The site on this acyl-CoA thioester hydrolase from Bacillota poses a problem of mixed chemistry. Its strands and loops expose leucine, valine and phenylalanine side chains among polar groups and positive charges, so a binder has to cover the greasy surface while leaving the polar groups either a partner or access to water.

The target sequence is: MNIKPYSRKAHYYETDQMGIIHHANYIHWLEEARVDFMEQIGFGYDRAVSSGIDFALLGVSCEYKSMVRFNDIVEIRVSFASLTPVQMTVRYQITDVESGKLRAVGESRHCYFDSNKKRLVSLKKVLPELYDLFASFSPEEGAKE

We start from a helical minibinder of 63 residues: SRIAREVTEIMVRIKDLEEEVEDGSEKAKVLLAEARRELEGKRPFLKKGETPPTVVAAYLESQ

Here is the predicted structure of the unmutated complex.
């Protein structure tokens, strides 16, 4: 399965008065990229709701490398830094499309929560096909034969 | 809060250890007991009146 990096334009409403993107919006961009990734692999909003499994956010961070300005176009590449049956760490790399310059790197950590039973679950047990699909995008799992 | 984050991390660790126990790990049984004791030790420090993260709220309700 071939995943395209998420691309989007930095909008004026996301800037400070100087035309520089406010740091809080990078966190929103990480979510946008993750949602786009999930849609591309066939686990979009409707399927997520019907599954009853929430990828509950444990934490998120972003390290800012260079400024993004109004009308810049960024590309966000999503990957897995780690994946276990009970949690995952998603990594994000934000680059400028025109120059290729690194703008930011991010991480988010998630556990798998059954919203109906109100408990943590093993993704490998409750959605094994999705777990195997996530594993196929993990560098460490991808090296395993 | 920091204590709520620590509790969440322990809960995720407990779930991981539970999976290992199901897979037959005797070492995981000892670690699981230790993690459960650590979790109970942090329970009194969770602030009442704050909206806890969903995972912590579920733990508090299960007690």
């Amino acid at each position: 399965m071939n995943i395209k990096p998420y691309s989007r334009k930095a909008h004026y409403y996301e800037t400070d008065q100087m035309g520089i993107i406010h740091h809080a919006n990078y966190i929103h961009w990480l979510e946008e990229a993750r949602v786009d990734f999930m849609e591309q692999i066939g686990f979009g909003y409707d399927r997520a709701v019907s599954s009853g499994i929430d990828f509950a956010l444990l934490g998120v961070s972003c390290e800012y490398k260079s400024m993004v300005r109004f009308n810049d176009i960024v590309e966000i590449r999503v990957s897995f830094a780690s994946l276990t049956p009970v949690q995952m760490t998603v990594r994000y790399q934000i680059t400028d499309v025109e120059s290729g310059k690194l703008r930011a790197v991010g991480e988010s950590r998630h556990c798998y929560f059954d919203s109906n039973k109100k408990r943590l679950v093993s993704l490998k047990k409750v959605l094994p096909e999705l777990y195997d699909l996530f594993a196929s995008f993990s560098p460490e799992e991808g090296a395993k034969e | 809060s920091r204590i709520a984050r620590e509790v969440t991390e322990i809960m995720v660790r407990i779930k991981d250890l539970e999976e290992e126990v199901e897979d037959g790990s005797e070492k995981a049984k000892v670690l699981l007991a230790e993690a459960r004791r650590e979790l109970e030790g942090k329970r009194p420090f969770l602030k009442k009146g704050e909206t806890p993260p969903t995972v912590v709220a579920a733990y508090l309700e299960s007690q």

All structures and binding effects here are model predictions, not experimental findings. The starting binder meets the target with helices 1 and 3, and each step makes one or more replacements in the parent, the best design so far.

## Step 1: D16P

Binder D16, in helix 1, rests against target V86. Placed in the parent, D16P shifts predicted binding unfavorably, and the variant has no reliable docked position. Proline lacks the amide hydrogen that a helix needs, so it probably distorts this contact helix. D16 stays.

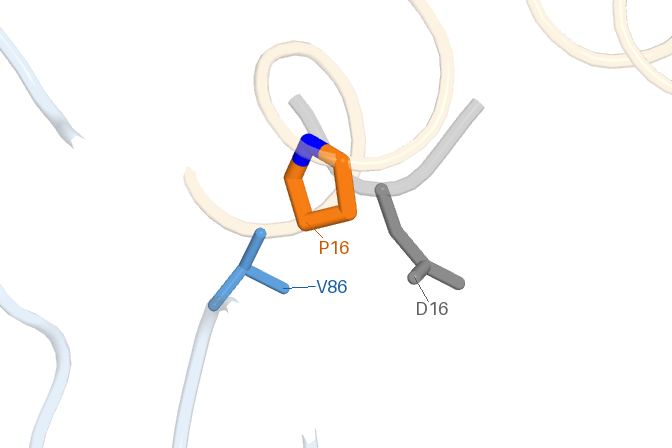
D16P laid onto the parent's pose near target V86, with the old side chain gray, the new one orange and target residues blue. The close-ups each come from a single predicted structure, whose polar contacts are dashed; the text follows the consensus of the predictions, so the two can differ.

## Step 2: D16E

D16E lengthens the same side chain beside target V86 by one methylene. The binder is now predicted to bind more readily. E16 keeps the V86 contact and adds a hydrogen bond to target Q87, presumably through its longer reach. This variant becomes the parent.

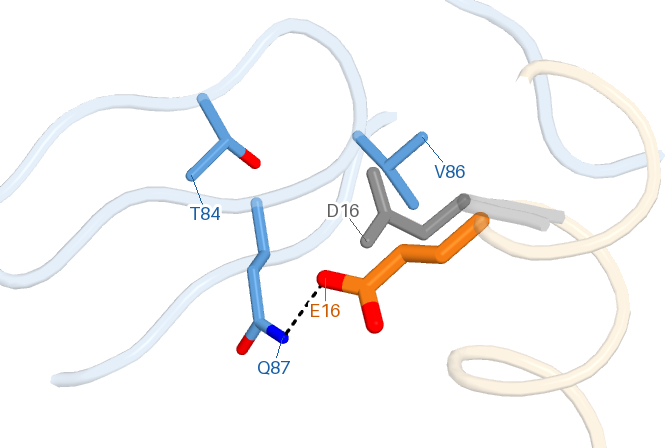
D16E with target T84, V86 and Q87.

## Step 3: K15M

Binder K15, in helix 1, lies across target V86, L120 and V121. If we apply K15M, predicted binding falls steeply, and no dependable pose emerges. Methionine can imitate the lysine's hydrocarbon stem, so the loss suggests that the charged tip matters even among these nonpolar neighbors. The parent keeps K15.

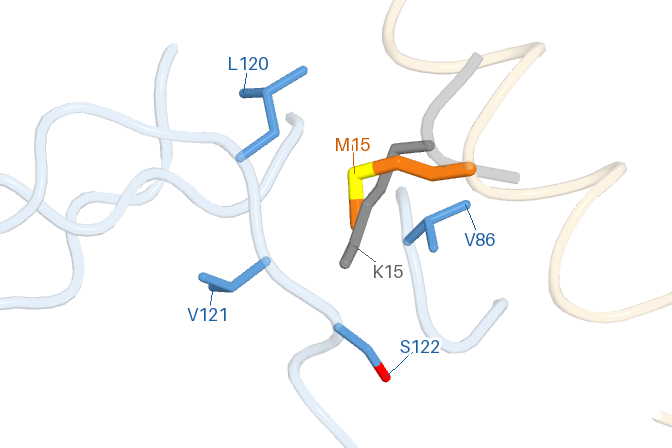
K15M with target V86, L120, V121 and S122.

## Step 4: E16F

E16F puts an aromatic ring in place of the glutamate that touches target V86 and hydrogen bonds to Q87. Relative to the parent, it greatly weakens the modelled association, leaving the binder's placement uncertain. The ring cannot make that hydrogen bond and may be too bulky here, so E16 remains.

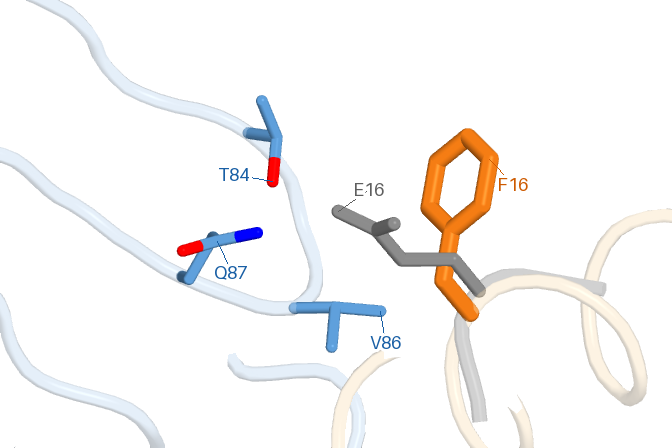
E16F laid onto the parent's pose, with target T84, V86 and Q87.

## Step 5: F45Y

F45Y adds a hydroxyl to a helix 2 residue that has no lasting contact with the target. It leaves predicted binding about where it was. The tyrosine also stays off the interface, which likely explains the indifference, and it is not carried forward.

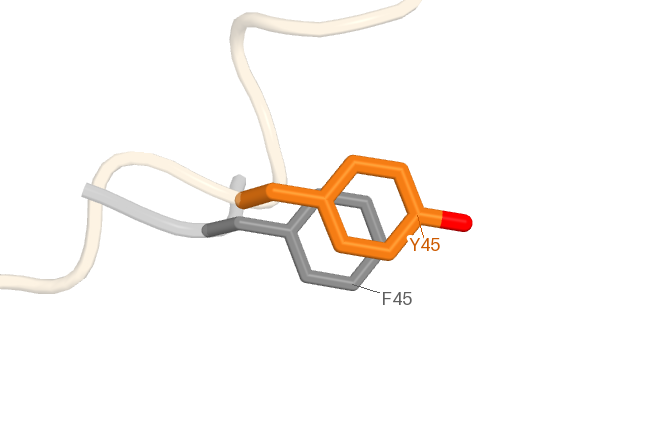
F45Y, with no target residue near enough to draw.

## Step 6: R5I/E9W/V55Y

Binder R5 has no regular partner, E9 forms a salt bridge with target R109, and V55 in helix 3 touches target L120. With R5I/E9W/V55Y, the binder is expected to bind less readily, and its pose is unresolved. Losing the salt bridge or crowding in large rings could be responsible, but the effects cannot be separated. The parent stands.

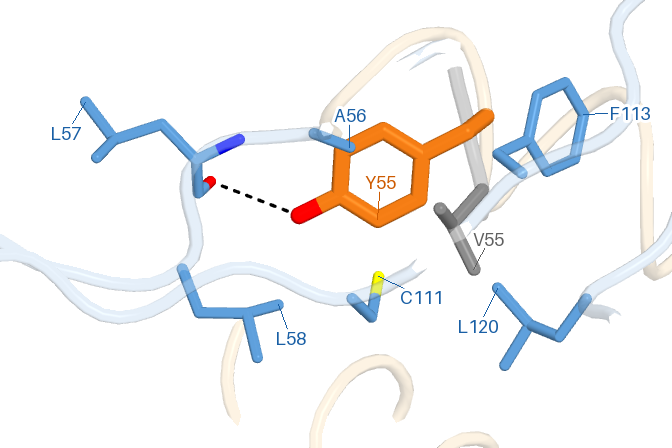
V55Y with target A56, L57, L58, C111, F113 and L120.

## Step 7: K15I

K15I offers target V86, L120 and V121 a branched hydrocarbon in place of the lysine they touch. Predicted binding goes down, with no trustworthy pose to inspect. Together with methionine, this suggests that hydrophobicity alone cannot substitute for lysine's reach and charge. K15 is retained.

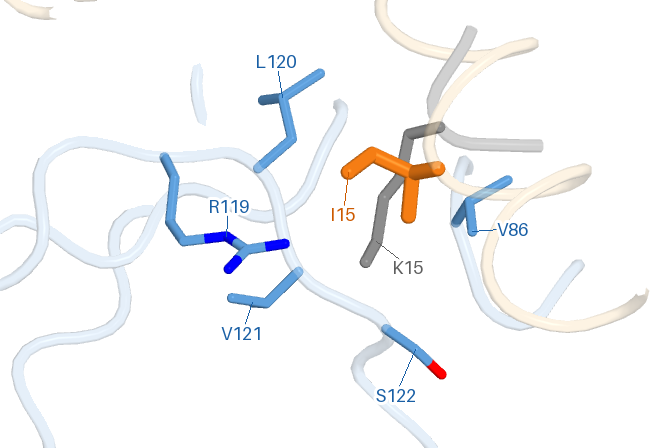
K15I with target V86, R119, L120, V121 and S122.

## Step 8: E9Q/E16F/E22K

Binder E9 and E22 pair with target R109 and K125 respectively, while E16 engages target V86 and Q87. Compared with the parent, E9Q/E16F/E22K weakens the computed association severely and yields no credible pose. Neutralizing one acid and reversing another should suit this basic surface poorly, but E16F was very damaging alone, so their cost is unknown. None is kept.

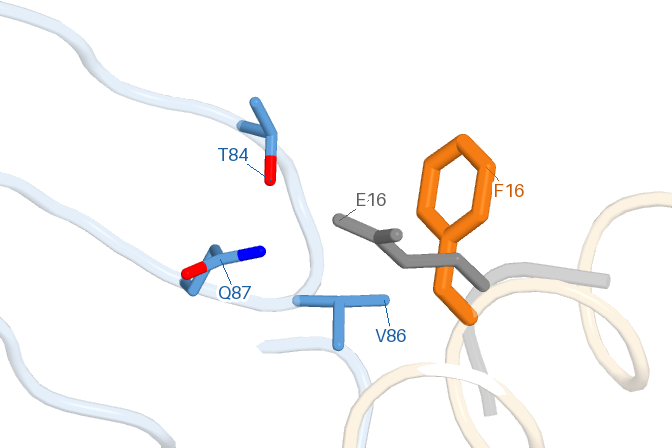
E16F in the triple variant, laid onto the parent's pose with target T84, V86 and Q87.

## Step 9: T8R

Binder T8, in helix 1, only grazes target L58. Introducing T8R moves predicted binding in the unfavorable direction. Yet the arginine lies against target L58 and hydrogen bonds to the backbone of target L57 and L58, so the contacts do not explain the loss. Desolvating and ordering a long charged chain may cost more than it returns. T8 stays.

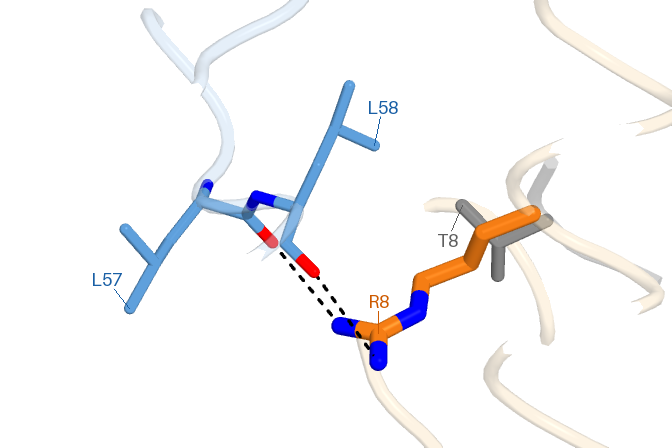
T8R with target L57 and L58.

## Step 10: R5L/E9Q/K15R

R5L/E9Q/K15R changes the unpartnered R5, the acid paired with target R109, and the lysine on target V86, L120 and V121. The binder now binds less readily in the model.

L5 just brushes target L58, and Q9 loses hold of R109. R15 keeps the lysine's packing and hydrogen bonds to the L120 backbone, but brings its positive charge near target K125. That repulsion and the missing salt bridge are both plausible causes. The parent is unchanged.

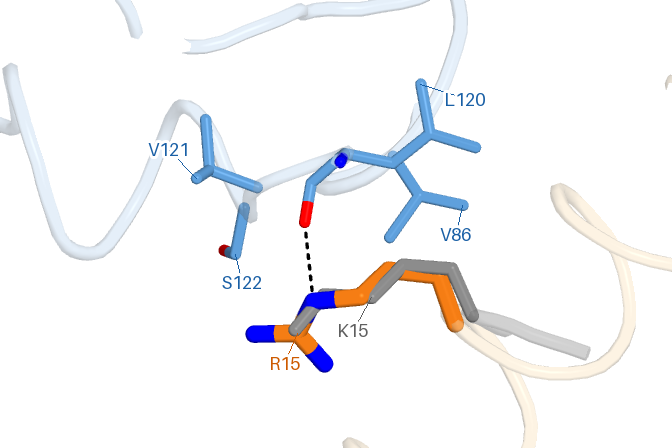
K15R with target V86, L120, V121 and S122.

## Step 11: E9D/E19L/A58L

In helix 1, E9 and E19 form salt bridges with target R109 and K125 respectively, while A58 in helix 3 touches target F113 and K118. When E9D/E19L/A58L is applied, predicted binding goes up, and all three replacements pass into the parent.

D9 preserves the bridge to R109, L19 lies against target S122 and K125, and binder L58 meets F113. Elsewhere, binder K15 gains a hydrogen bond to the target L120 backbone, while E16 loses its bond to Q87 and V12 loses some packing. Added nonpolar contact may drive the gain, though this step cannot assign it to one replacement.

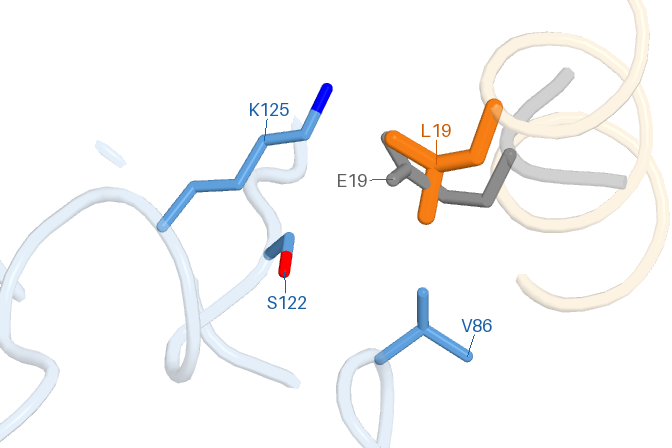
E19L with target V86, S122 and K125.

## Step 12: L19E

L19E restores glutamate where the leucine contacts target S122 and K125. Relative to the parent, the predicted association weakens. E19 recovers the salt bridge to K125 but gives up S122, and target L120 loses its hydrogen bond from binder K15 and its contact with binder Y59.

This isolates leucine as the preferred residue, and it stays. An exposed ion pair competes with water, so covering S122 and the stem of K125 is probably worth more.

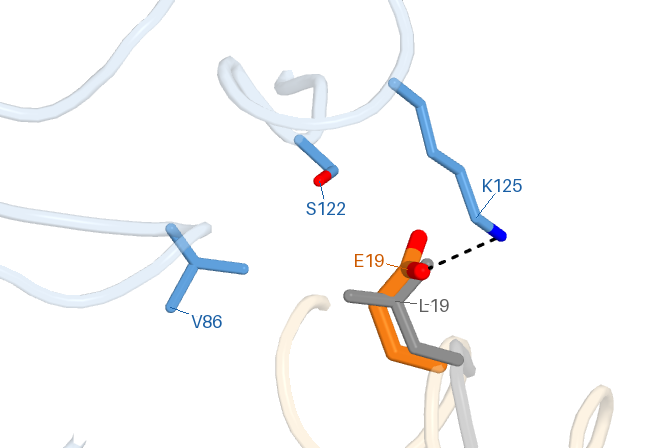
L19E with target V86, S122 and K125.

## Step 13: T8M/L19E/Y59F

In this parent, T8 sits against target L58, L19 against target S122 and K125, and Y59 of helix 3 against target L120. Together, T8M/L19E/Y59F shift computed binding unfavorably. M8 keeps the threonine's contact and E19 pairs with K125, but F59 finds no stable partner, and binder V55 leaves target A56 and F113. L19E could account for the decline by itself, so the other two remain hard to judge. All three are dropped.

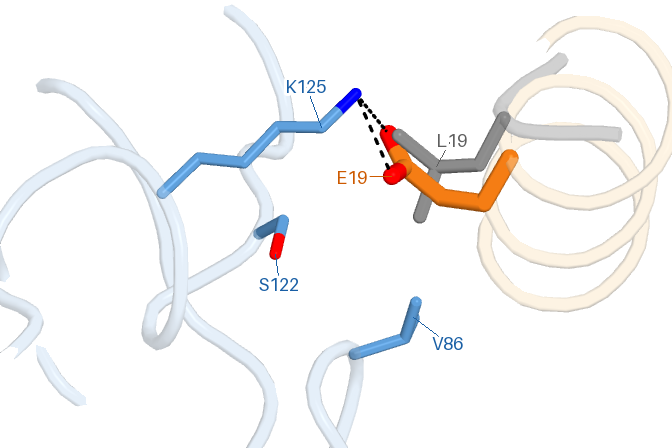
L19E in the triple variant, with target V86, S122 and K125.

## Step 14: P52Y

Binder P52 lies early in helix 3 and makes no persistent target contact. Carrying P52Y, the binder is predicted to bind far more readily, and it becomes the parent.

The tyrosine makes no persistent contact either, but the pose moves. Binder V12 gains target C111 and L120, and E16 gains a hydrogen bond to target T84. Binder R5 is no longer near the like charge of target R109, while T8's packing and K15's backbone hydrogen bond are lost. The benefit looks indirect, perhaps because replacing proline lets helix 3 settle differently.

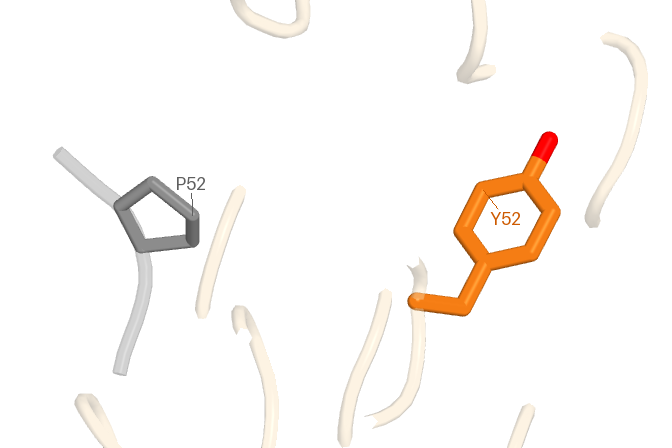
P52Y, with the old binder laid onto the new pose and no target residue near enough to draw.

## Step 15: K15G/E16A/L60F

Binder K15 covers target V86, L120 and V121, and E16 touches V86 while hydrogen bonding to target T84 and Q87. L60, in helix 3, nestles against target A56, C111 and F113. If K15G/E16A/L60F is applied, predicted binding drops sharply.

In the altered pose, G15 scarcely reaches L120, A16 retains only V86, and F60 disengages. The salt bridge from binder E22 to target K125 also goes. Several anchors probably fail together, and the parent is kept.

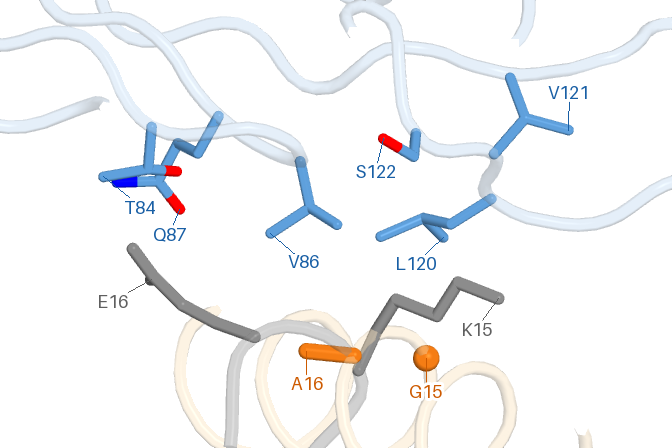
E16A and K15G with target T84, V86, Q87, L120, V121 and S122.

## Step 16: E16D/V56F/Y59V

E16D/V56F/Y59V shortens the acid at target T84, V86 and Q87 and alters helix 3, where V56 touches target L120 and Y59 skims target L58. Against the parent, the modelled association is much weaker, and the variant is set aside.

D16 hydrogen bonds to T84 and the V86 backbone but not Q87. F56 reaches target F113 as well as L120, and V59 has no steady partner. Meanwhile binder V12, K15 and A57 lose target C111, V121 and F113 respectively. The shorter acid or larger ring may disturb the seating, though no replacement is tested alone here.

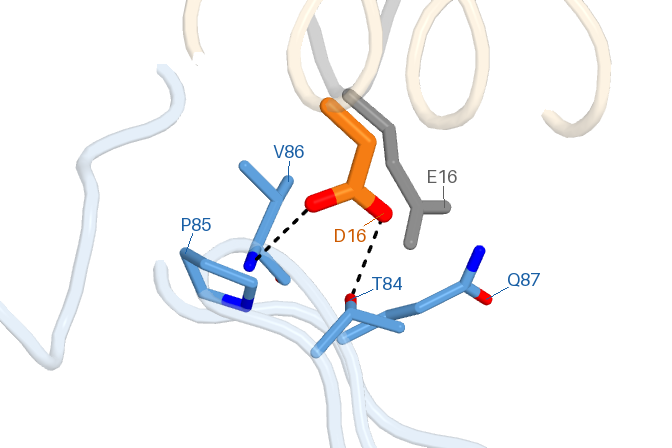
E16D with target T84, P85, V86 and Q87.

## What the target asks of a binder

The best design comes from step 14 and carries E9D/D16E/E19L/P52Y/A58L. It is predicted to bind far better than the start, with a well-defined interface.

Its sequence is: SRIAREVTDIMVRIKELELEVEDGSEKAKVLLAEARRELEGKRPFLKKGETYPTVVALYLESQ

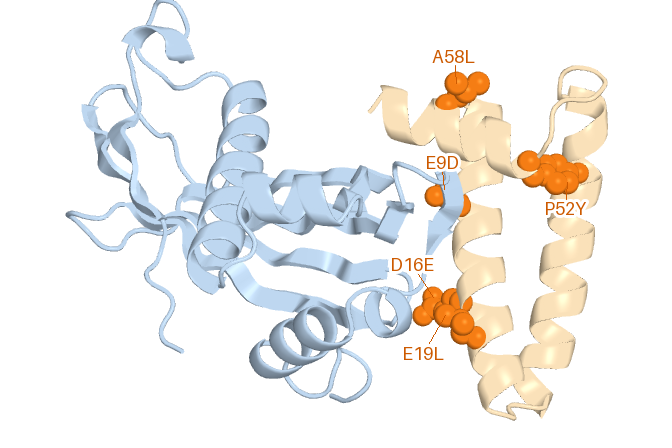
The final complex, with the target pale blue, the binder pale orange and side chains that differ from the start as orange spheres.

The predictions favor a nonpolar center flanked by acids. On helix 1, V12 covers target L58, Q87, C111 and L120, while D9 and E22 pair with target R109 and K125. Single replacements support lysine at binder position 15 across target V86, L120 and V121, glutamate at 16 reaching target T84 and Q87, and leucine at 19 against target S122.

On helix 3, tyrosine is favored over proline at 52, apparently for its effect on the pose. In that pose, binder V56, A57 and L60 present aliphatic side chains to the patch formed by target A56, C111, F113 and L120, and binder E61 pairs with target K118.

The predictions argue against proline or phenylalanine at binder position 16, purely hydrophobic residues at 15, and arginine at 8. Removing the acid at 9 or 22 and putting larger rings at 55, 56 or 60 also fare poorly, though only combined replacements test them. An extra hydrogen bond or salt bridge is not enough to improve predicted binding here, so each has to be weighed against the packing and pose that come with it.